Antibody replacements against a Chlorobiaceae DUF4404 domain-containing protein

The binder, an antibody Fv, covers a mostly helical surface of this DUF4404 domain-containing protein, where many acidic side chains lie among a few arginines and phenylalanines. All structures and outcomes here are model predictions, not experimental results.

Target sequence: MEKQKLQELLEELHKELEQTSAVDESTTERLEALKADIGRFVKNEASLEECDEGFQENLRDAVSDFEVQHPKLSMAIQYVLDNLARMGF

Starting design: VH: EVQLVESGGGLVQPGGSLRLSCAASGFTFSYYAMHWVRQAPGKGLEWVASIRVRGGTTYYADSVKGRFTISADTSKNTAYLQMNSLRAEDTAVYYCARGAQSGFSSYYQIMDYWGQGTLVTVSS VL: DIQMTQSPSSLSASVGDRVTITCRASQDIRKRLAWYQQKPGKAPKLLIYSASTLQSGVPSRFSGSRSGTDFTLTISSLQPEDFATYYCQQSYSYKTPITFGQGTKVEIK

Structure prediction before any mutation:
Amino acid sequence: MEKQKLQELLEELHKELEQTSAVDESTTERLEALKADIGRFVKNEASLEECDEGFQENLRDAVSDFEVQHPKLSMAIQYVLDNLARMGF
Amino acid sequence: EVQLVESGGGLVQPGGSLRLSCAASGFTFSYYAMHWVRQAPGKGLEWVASIRVRGGTTYYADSVKGRFTISADTSKNTAYLQMNSLRAEDTAVYYCARGAQSGFSSYYQIMDYWGQGTLVTVSS
Amino acid sequence: DIQMTQSPSSLSASVGDRVTITCRASQDIRKRLAWYQQKPGKAPKLLIYSASTLQSGVPSRFSGSRSGTDFTLTISSLQPEDFATYYCQQSYSYKTPITFGQGTKVEIK
Repeated sequence: MEKQKLQELLEELHKELEQTSAVDESTTERLEALKADIGRFVKNEASLEECDEGFQENLRDAVSDFEVQHPKLSMAIQYVLDNLARMGF
Repeated sequence: EVQLVESGGGLVQPGGSLRLSCAASGFTFSYYAMHWVRQAPGKGLEWVASIRVRGGTTYYADSVKGRFTISADTSKNTAYLQMNSLRAEDTAVYYCARGAQSGFSSYYQIMDYWGQGTLVTVSS
Repeated sequence: DIQMTQSPSSLSASVGDRVTITCRASQDIRKRLAWYQQKPGKAPKLLIYSASTLQSGVPSRFSGSRSGTDFTLTISSLQPEDFATYYCQQSYSYKTPITFGQGTKVEIK
């Protein structure tokens, strides 16, 4: 149940990432990398074991980085983090 | 254009110390992992150490734990390898390499850009 | 630690030959394997990651495949610039040391 919910949340995050753009090069570099990471889940090229501490730190950083200018994206990331926490990650 | 330039190699006696530098340019340094990989003369590649630059988390090969320290200075876009208590078996060309920007370990351990290497010789 | 056993240690081939290099992991690493090319006196260059994904700018004569814990690098038609040493590298987990295969030297026949 939580694994299926995680997949749904990752798919929603991926859609939100595809709809998000930025004007500065550093933020664009960040968005493209995050989109690639999440896209690997959507394409079944990544699995739950890849939700390690480094991945979670990357997501927490992104929540903080995007909460002011991209609140919908930041919220989508937070839902993934919350679901991972419920799963014991 | 991504560039990595190592420096600080040289001749040192057993038990000595040396600090290697890897100057990085052409990318946002704090978003990446950096690695040191060494190659003894005529031998294969051996991973030495890694750092996730933004978080500062470090990883070491067993052969260098307690003797080597990897670090990064984001104000200088430079990674360092402090090598203490050097031994003859540490003689190698030392490469720095950039890990791909990814939260997945399977991707940040992929070394997409490498420097030219710097030679460290440990001999009496 | 995850050991990567690479074979052969060396091979001789002619321009135009099909060359196959094998790397075996000591445990399941899924598709988390990269291939590097190194020419004498130069740094390694990334060829393939995730077992079969070609790095940007790498010629299409290079390909990678996986069968369980066995990974294969294939050069479909060897070119003069392909004479080099090739290394596999596992990228399975941040909790395990990064390890390389011992290398395969491809020499002109």

Numbering runs sequentially along each chain, not by an antibody scheme. Binder residues are marked heavy or light. Each step modifies the working design, the best so far, and only improvements carry forward.

Step 1. Heavy phenylalanine 27 to threonine, tyrosine 31 to phenylalanine and serine 102 to tyrosine, with light arginine 30 to leucine, give a predicted interface worse than the starting one. The replacements remove groups that hydrogen-bond to target Ser26 and Asp37 and form a salt bridge with target Glu49. The variant cannot be placed reliably, and no single replacement can be blamed.

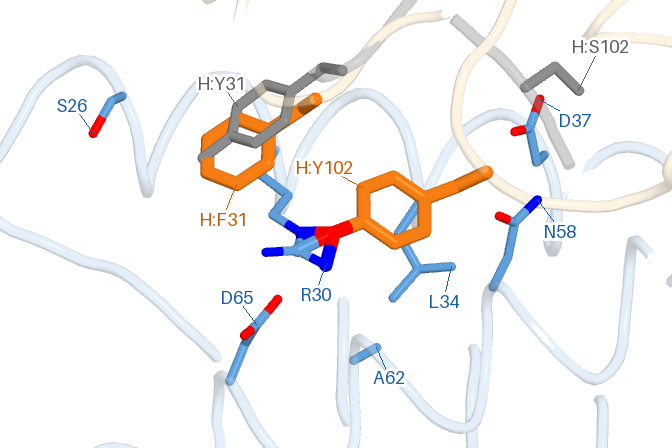
Heavy serine 102 to tyrosine and tyrosine 31 to phenylalanine near target Ser26, Arg30 and Asp37, with old side chains gray, new ones orange and target residues blue. These views use one predicted model apiece and draw its polar contacts as dashes; the text follows the consensus of the predictions, so the two can differ.

Step 2. For light tyrosine 94 to valine, computed binding is stronger, and this becomes the working design. The tyrosine, in CDR-L3, lies against target Asp52, whereas valine makes no lasting contact in this structure. The contacts do not explain the gain.

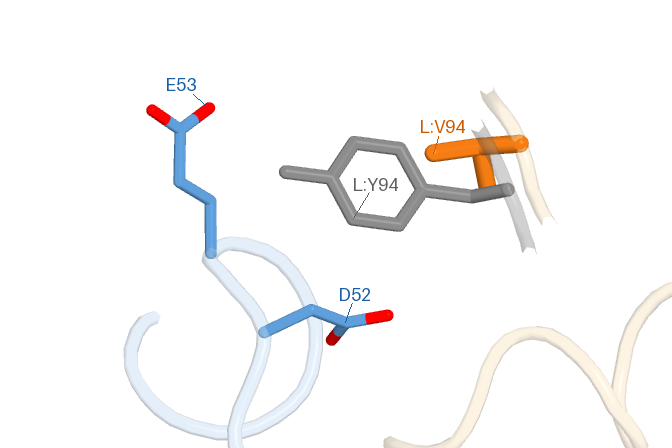
Light tyrosine 94 to valine beside target Asp52 and Glu53.

Step 3. The binder bearing heavy glutamine 101 to tyrosine and tyrosine 107 to serine is predicted to engage far less tightly. In CDR-H3, heavy Gln101 rests on target Ala33, while heavy Tyr107 lies against target Arg40 and hydrogen-bonds to it. Serine is probably too short to do the same, but the variant's placement is uncertain.

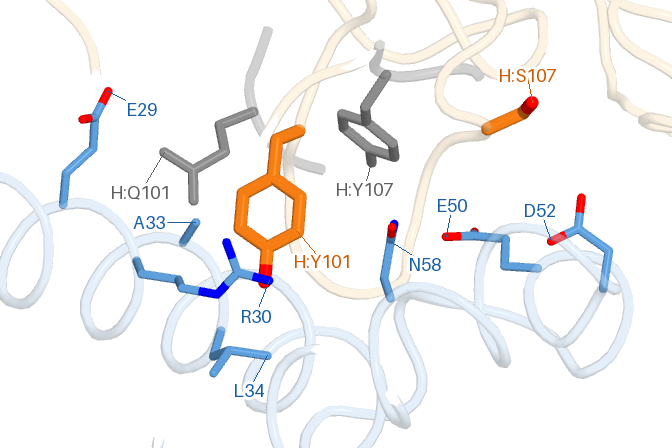
Heavy glutamine 101 to tyrosine and tyrosine 107 to serine, with target Glu29, Ala33 and Glu50.

Step 4. Heavy threonine 28 to asparagine is modelled as a much weaker binder. This CDR-H1 threonine hydrogen-bonds to target Ser26 and Glu29, and its backbone also bonds to that glutamate. Asparagine yields no dependable pose, suggesting that the hydroxyl's exact position matters more than polarity alone.

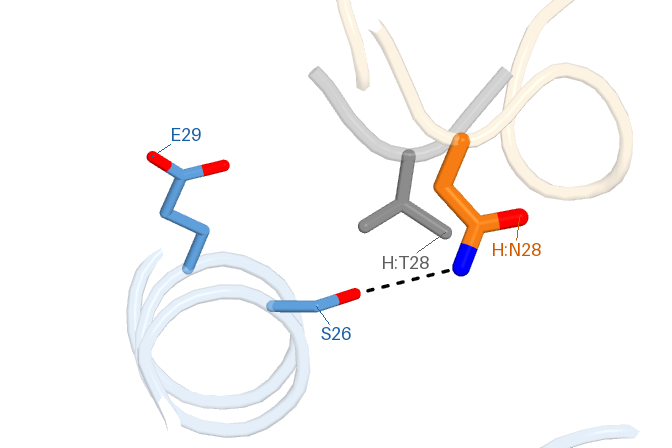
Heavy threonine 28 to asparagine beside target Ser26 and Glu29.

Step 5. Adding heavy tyrosine 32 to leucine and serine 105 to leucine is expected to make binding far weaker. The original hydroxyls bond to target Glu29 and Asp52, respectively. No trustworthy complex emerges, plausibly because leucine side chains offer these carboxylates no hydrogen bond.

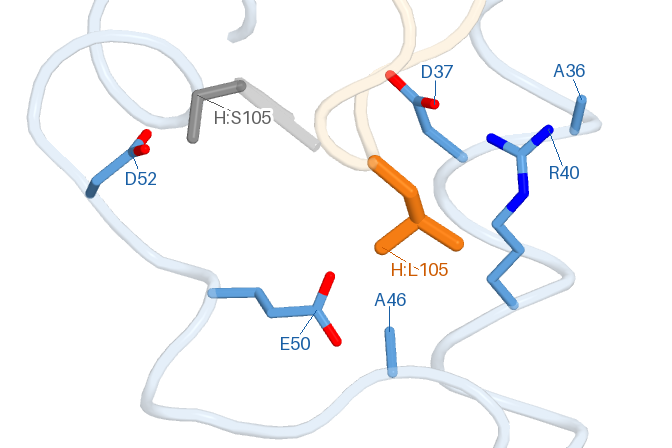
Heavy serine 105 to leucine, laid onto the earlier design's pose, near target Glu50 and Asp52.

Step 6. The model estimates that heavy phenylalanine 104 to histidine diminishes binding. The phenylalanine nestles among target Asp37, Phe41, Glu50 and Phe55. Histidine trades that packing for a hydrogen bond to target Arg40, and the binder shifts. Heavy Arg52 takes over the salt bridge to target Asp61 from heavy Arg54, and heavy Gly103 loses its backbone bond to target Phe55. The new polar contacts apparently do not repay these losses.

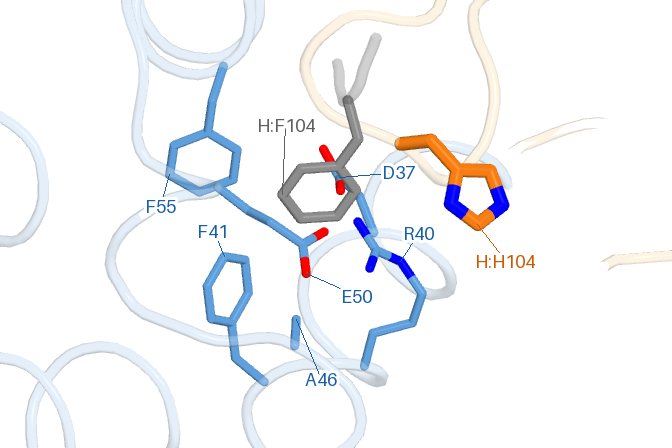
Heavy phenylalanine 104 to histidine among target Arg40, Phe41 and Phe55.

Step 7. With heavy tyrosine 31 to leucine, the predicted interface is worse than the working design's. Leucine still lies against target Glu29 and Arg30 but cannot hydrogen-bond to target Ser26. That loss may outweigh the new packing of heavy Thr28 against the same serine.

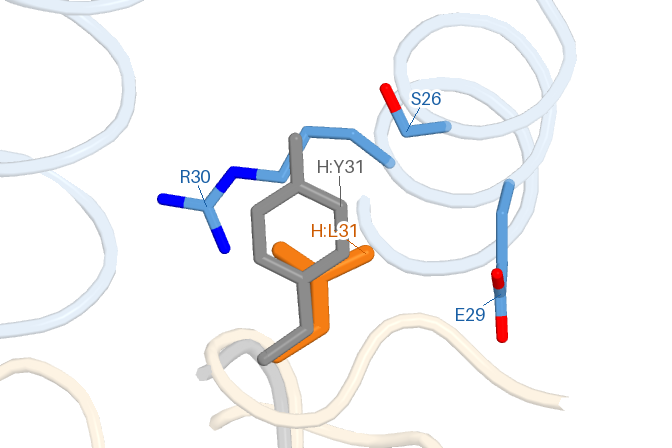
Heavy tyrosine 31 to leucine beside target Ser26, Glu29 and Arg30.

Step 8. For heavy arginine 52 to lysine, threonine 57 to valine, serine 102 to leucine and tyrosine 107 to phenylalanine, computed binding is weaker. The arginine, in CDR-H2, bonds to the backbone of target Gly54, and the threonine only grazes target Glu57. The serine and tyrosine bond to target Asp37 and Arg40. Losing their hydroxyls may matter, but without a reliable pose the cause stays open.

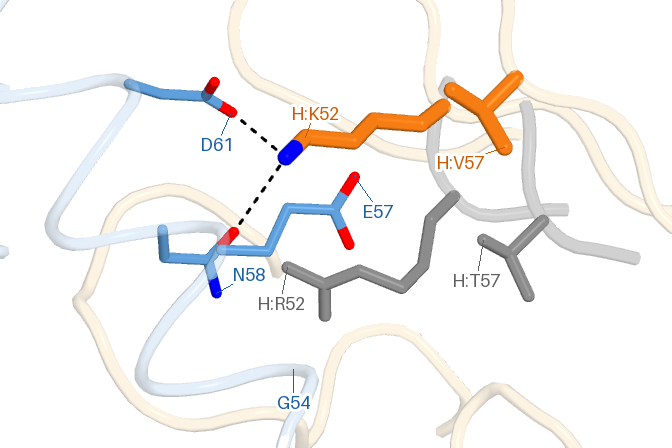
Heavy arginine 52 to lysine and threonine 57 to valine near target Gly54 and Glu57.

Step 9. The binder bearing heavy tyrosine 108 to methionine and light arginine 32 to histidine is predicted to engage more tightly, and both replacements are kept. Light His32, in CDR-L1, stays against target Glu50, with a hydrogen bond replacing the salt bridge. Heavy position 108 has no persistent target contact before or after. That salt bridge thus seems dispensable, though either replacement could supply the gain.

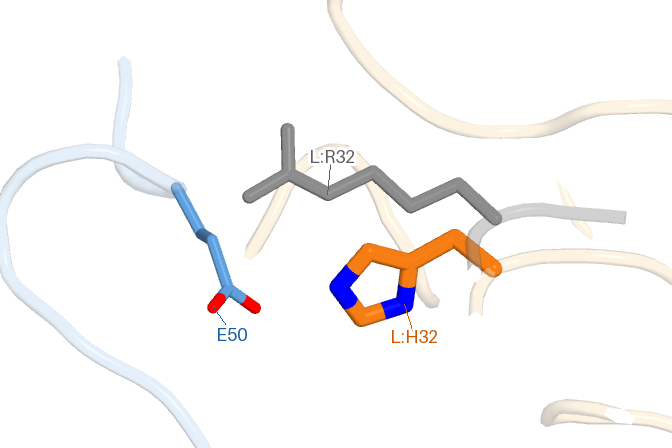
Light arginine 32 to histidine beside target Glu50.

Step 10. The variant combining heavy alanine 100 to methionine and phenylalanine 104 to histidine with light arginine 30 to serine and valine 94 to aspartate is modelled as a stronger binder. All four join the working design. Unlike in step 6, heavy His104 keeps most of the ring packing while bonding to target Arg40, so its effect seems to depend on the surrounding sequence. Heavy Met100 makes no steady contact, light Ser30 gives up contacts with target Ser47 and Glu50, and light Asp94 puts negative charge near target Asp52. Those three changes offer no evident reason for the gain.

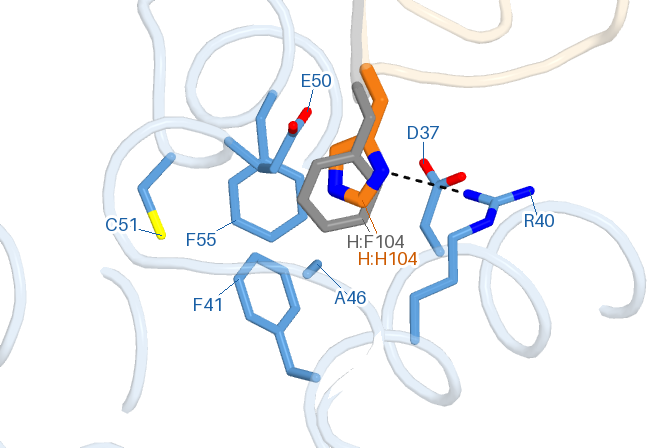
Heavy phenylalanine 104 to histidine among target Asp37, Arg40, Phe41, Glu50 and Phe55.

Step 11. Adding heavy tyrosine 107 to asparagine is expected to weaken binding greatly. The ring lies against target Arg40, and the variant finds no convincing pose. A small amide probably cannot replace the broad face that an aromatic ring offers arginine.

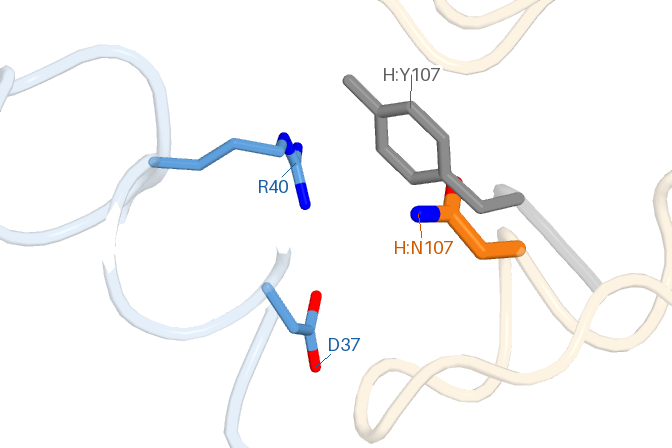
Heavy tyrosine 107 to asparagine near target Asp37 and Arg40.

Step 12. The model estimates that heavy glycine 103 to serine with serine 105 to threonine sharply diminishes binding. The glycine's backbone bonds to target Asp37 and Phe55, and heavy Ser105 bonds to target Asp52. Added bulk may distort this closely fitted loop, though no reliable structure confirms it.

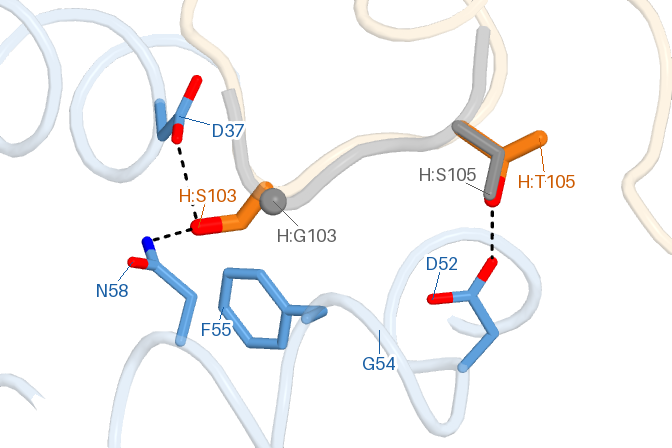
Heavy glycine 103 to serine and serine 105 to threonine near target Asp37, Asp52 and Phe55.

Step 13. With heavy glutamine 101 to arginine and serine 102 to threonine, the predicted interface is far worse. The glutamine bonds to the backbone of target Glu29, and the serine to target Asp37. The variant's pose is unresolved, so crowding and repulsion from target Arg30 are only possible causes.

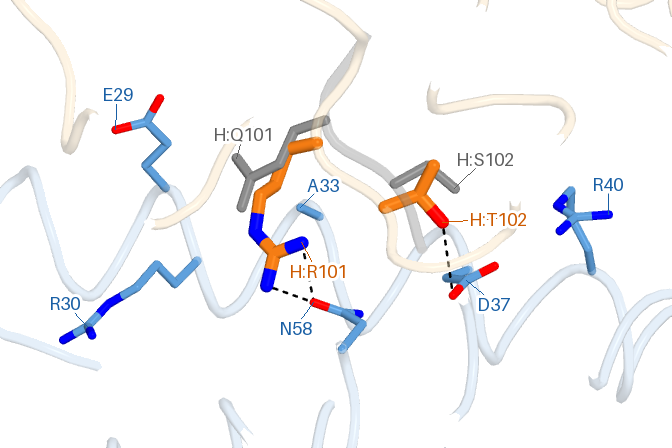
Heavy glutamine 101 to arginine and serine 102 to threonine near target Glu29, Arg30 and Asp37.

Step 14. For heavy arginine 54 to serine, computed binding is much weaker. This CDR-H2 arginine forms salt bridges with target Asp61 and Asp65, whereas serine only hydrogen-bonds to the former. Heavy His104 also loses target Arg40, and heavy Ser106 its bond to target Glu50. The bridges appear to outweigh any repulsion from nearby target Arg30.

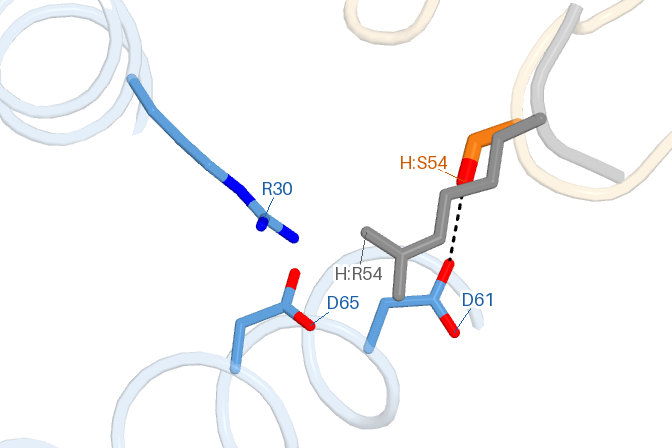
Heavy arginine 54 to serine near target Arg30, Asp61 and Asp65.

Step 15. The binder bearing heavy glutamine 101 to tyrosine is predicted to engage far less tightly. The ring covers target Glu29, Arg30 and Ala33 but forfeits the bond to the target backbone. Despite new bonds to target Asp52 and Glu45, heavy His104 and Ser106 lose the same contacts as in step 14, suggesting that the bulk unsettles CDR-H3.

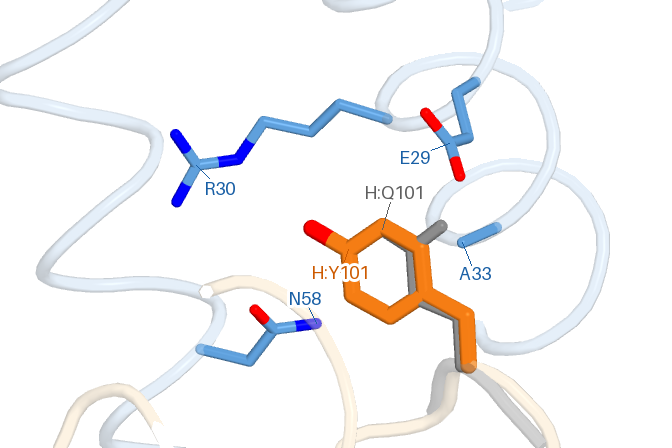
Heavy glutamine 101 to tyrosine beside target Glu29, Arg30 and Ala33.

Step 16. Heavy glutamine 101 to leucine with tyrosine 107 to leucine is modelled as a weaker binder. The leucines preserve packing against target Ala33 and Arg40, but the bond to the target Glu29 backbone disappears, as does that between heavy His104 and target Arg40. Nonpolar contact alone seems insufficient.

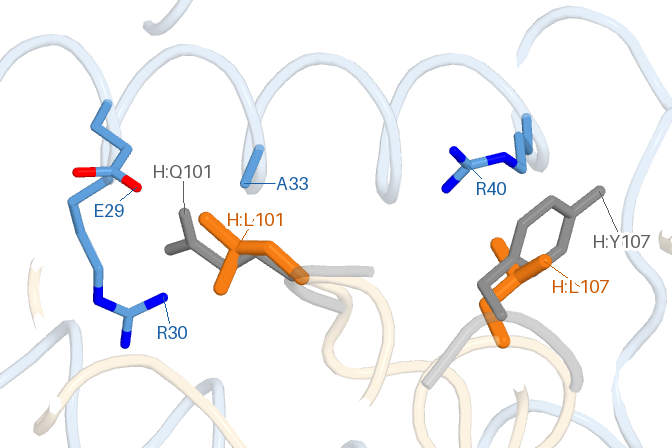
Heavy glutamine 101 to leucine and tyrosine 107 to leucine near target Glu29, Ala33 and Arg40.

Step 17. Adding heavy tyrosine 31 to asparagine, glutamine 101 to asparagine, serine 106 to alanine and tyrosine 107 to asparagine is expected to make binding far weaker. Heavy Asn31 bonds to target Ser26 and Glu29 but loses the ring's packing. Heavy Asn101 scarcely reaches the target, and heavy Ala106 and Asn107 let go of target Glu50 and Arg40. The smaller side chains probably loosen the whole fit, since heavy Arg54 and Gly103 also lose bonds.

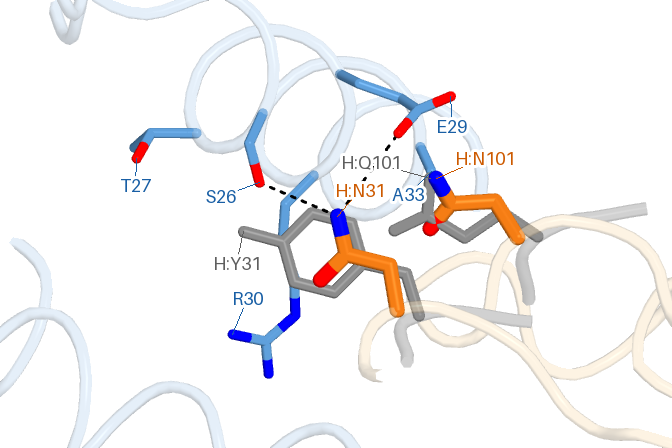
Heavy tyrosine 31 to asparagine and glutamine 101 to asparagine near target Ser26, Glu29 and Ala33.

Step 18. The model estimates that heavy tyrosine 31 to histidine with histidine 104 to glutamate diminishes binding. Heavy His31 touches target Ser26 and Arg30 without a hydrogen bond, and heavy Tyr32 loses its bond to target Glu29. Heavy Glu104 gains a salt bridge with target Arg40 but sits near target Asp37 and Glu50, whose repulsion may cancel the benefit.

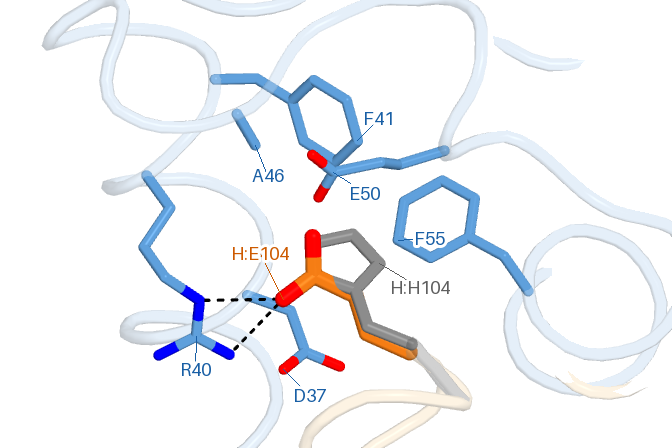
Heavy histidine 104 to glutamate among target Asp37, Arg40 and Glu50.

The best design overall comes from step 10 and is predicted to bind far better than the start, with a confidently modelled interface. It carries heavy Met100, His104 and Met108 and light Ser30, His32 and Asp94.

Final design: VH: EVQLVESGGGLVQPGGSLRLSCAASGFTFSYYAMHWVRQAPGKGLEWVASIRVRGGTTYYADSVKGRFTISADTSKNTAYLQMNSLRAEDTAVYYCARGMQSGHSSYMQIMDYWGQGTLVTVSS VL: DIQMTQSPSSLSASVGDRVTITCRASQDISKHLAWYQQKPGKAPKLLIYSASTLQSGVPSRFSGSRSGTDFTLTISSLQPEDFATYYCQQSYSDKTPITFGQGTKVEIK

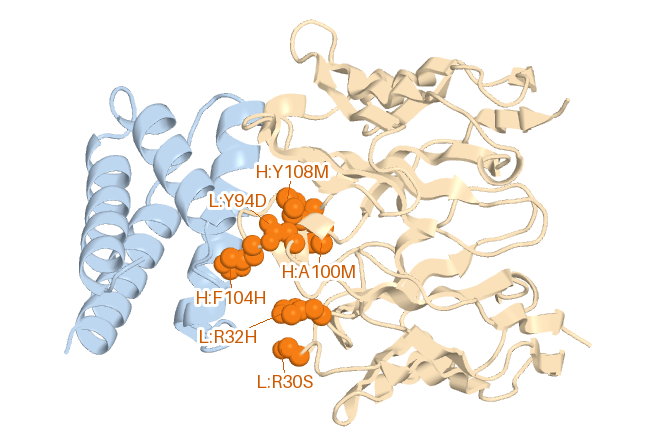
The final complex, with the target pale blue, the binder pale orange and side chains that differ from the start as orange spheres.

The predictions favor an interface carried by the heavy chain. In CDR-H1, heavy Thr28, Tyr31 and Tyr32 supply hydroxyls to target Ser26 and Glu29. In CDR-H2, heavy Arg54 offers a long, positive side chain to target Asp61 and Asp65. In CDR-H3, they favor heavy Gln101 for reaching the target backbone, and the small heavy Ser102, Gly103, Ser105 and Ser106 for bonding to the acidic surface. They also favor an aromatic ring at heavy 107 against target Arg40, and one at heavy 104 against target Phe41 and Phe55, with histidine succeeding there only alongside other replacements.

The light chain appears more tolerant of change. On the heavy chain, the predictions argue against trading hydrogen bonds for nonpolar contact, adding bulk to the close-fitting part of CDR-H3, shortening the side chains at 54 and 107, and, more tentatively, placing an acid at 104.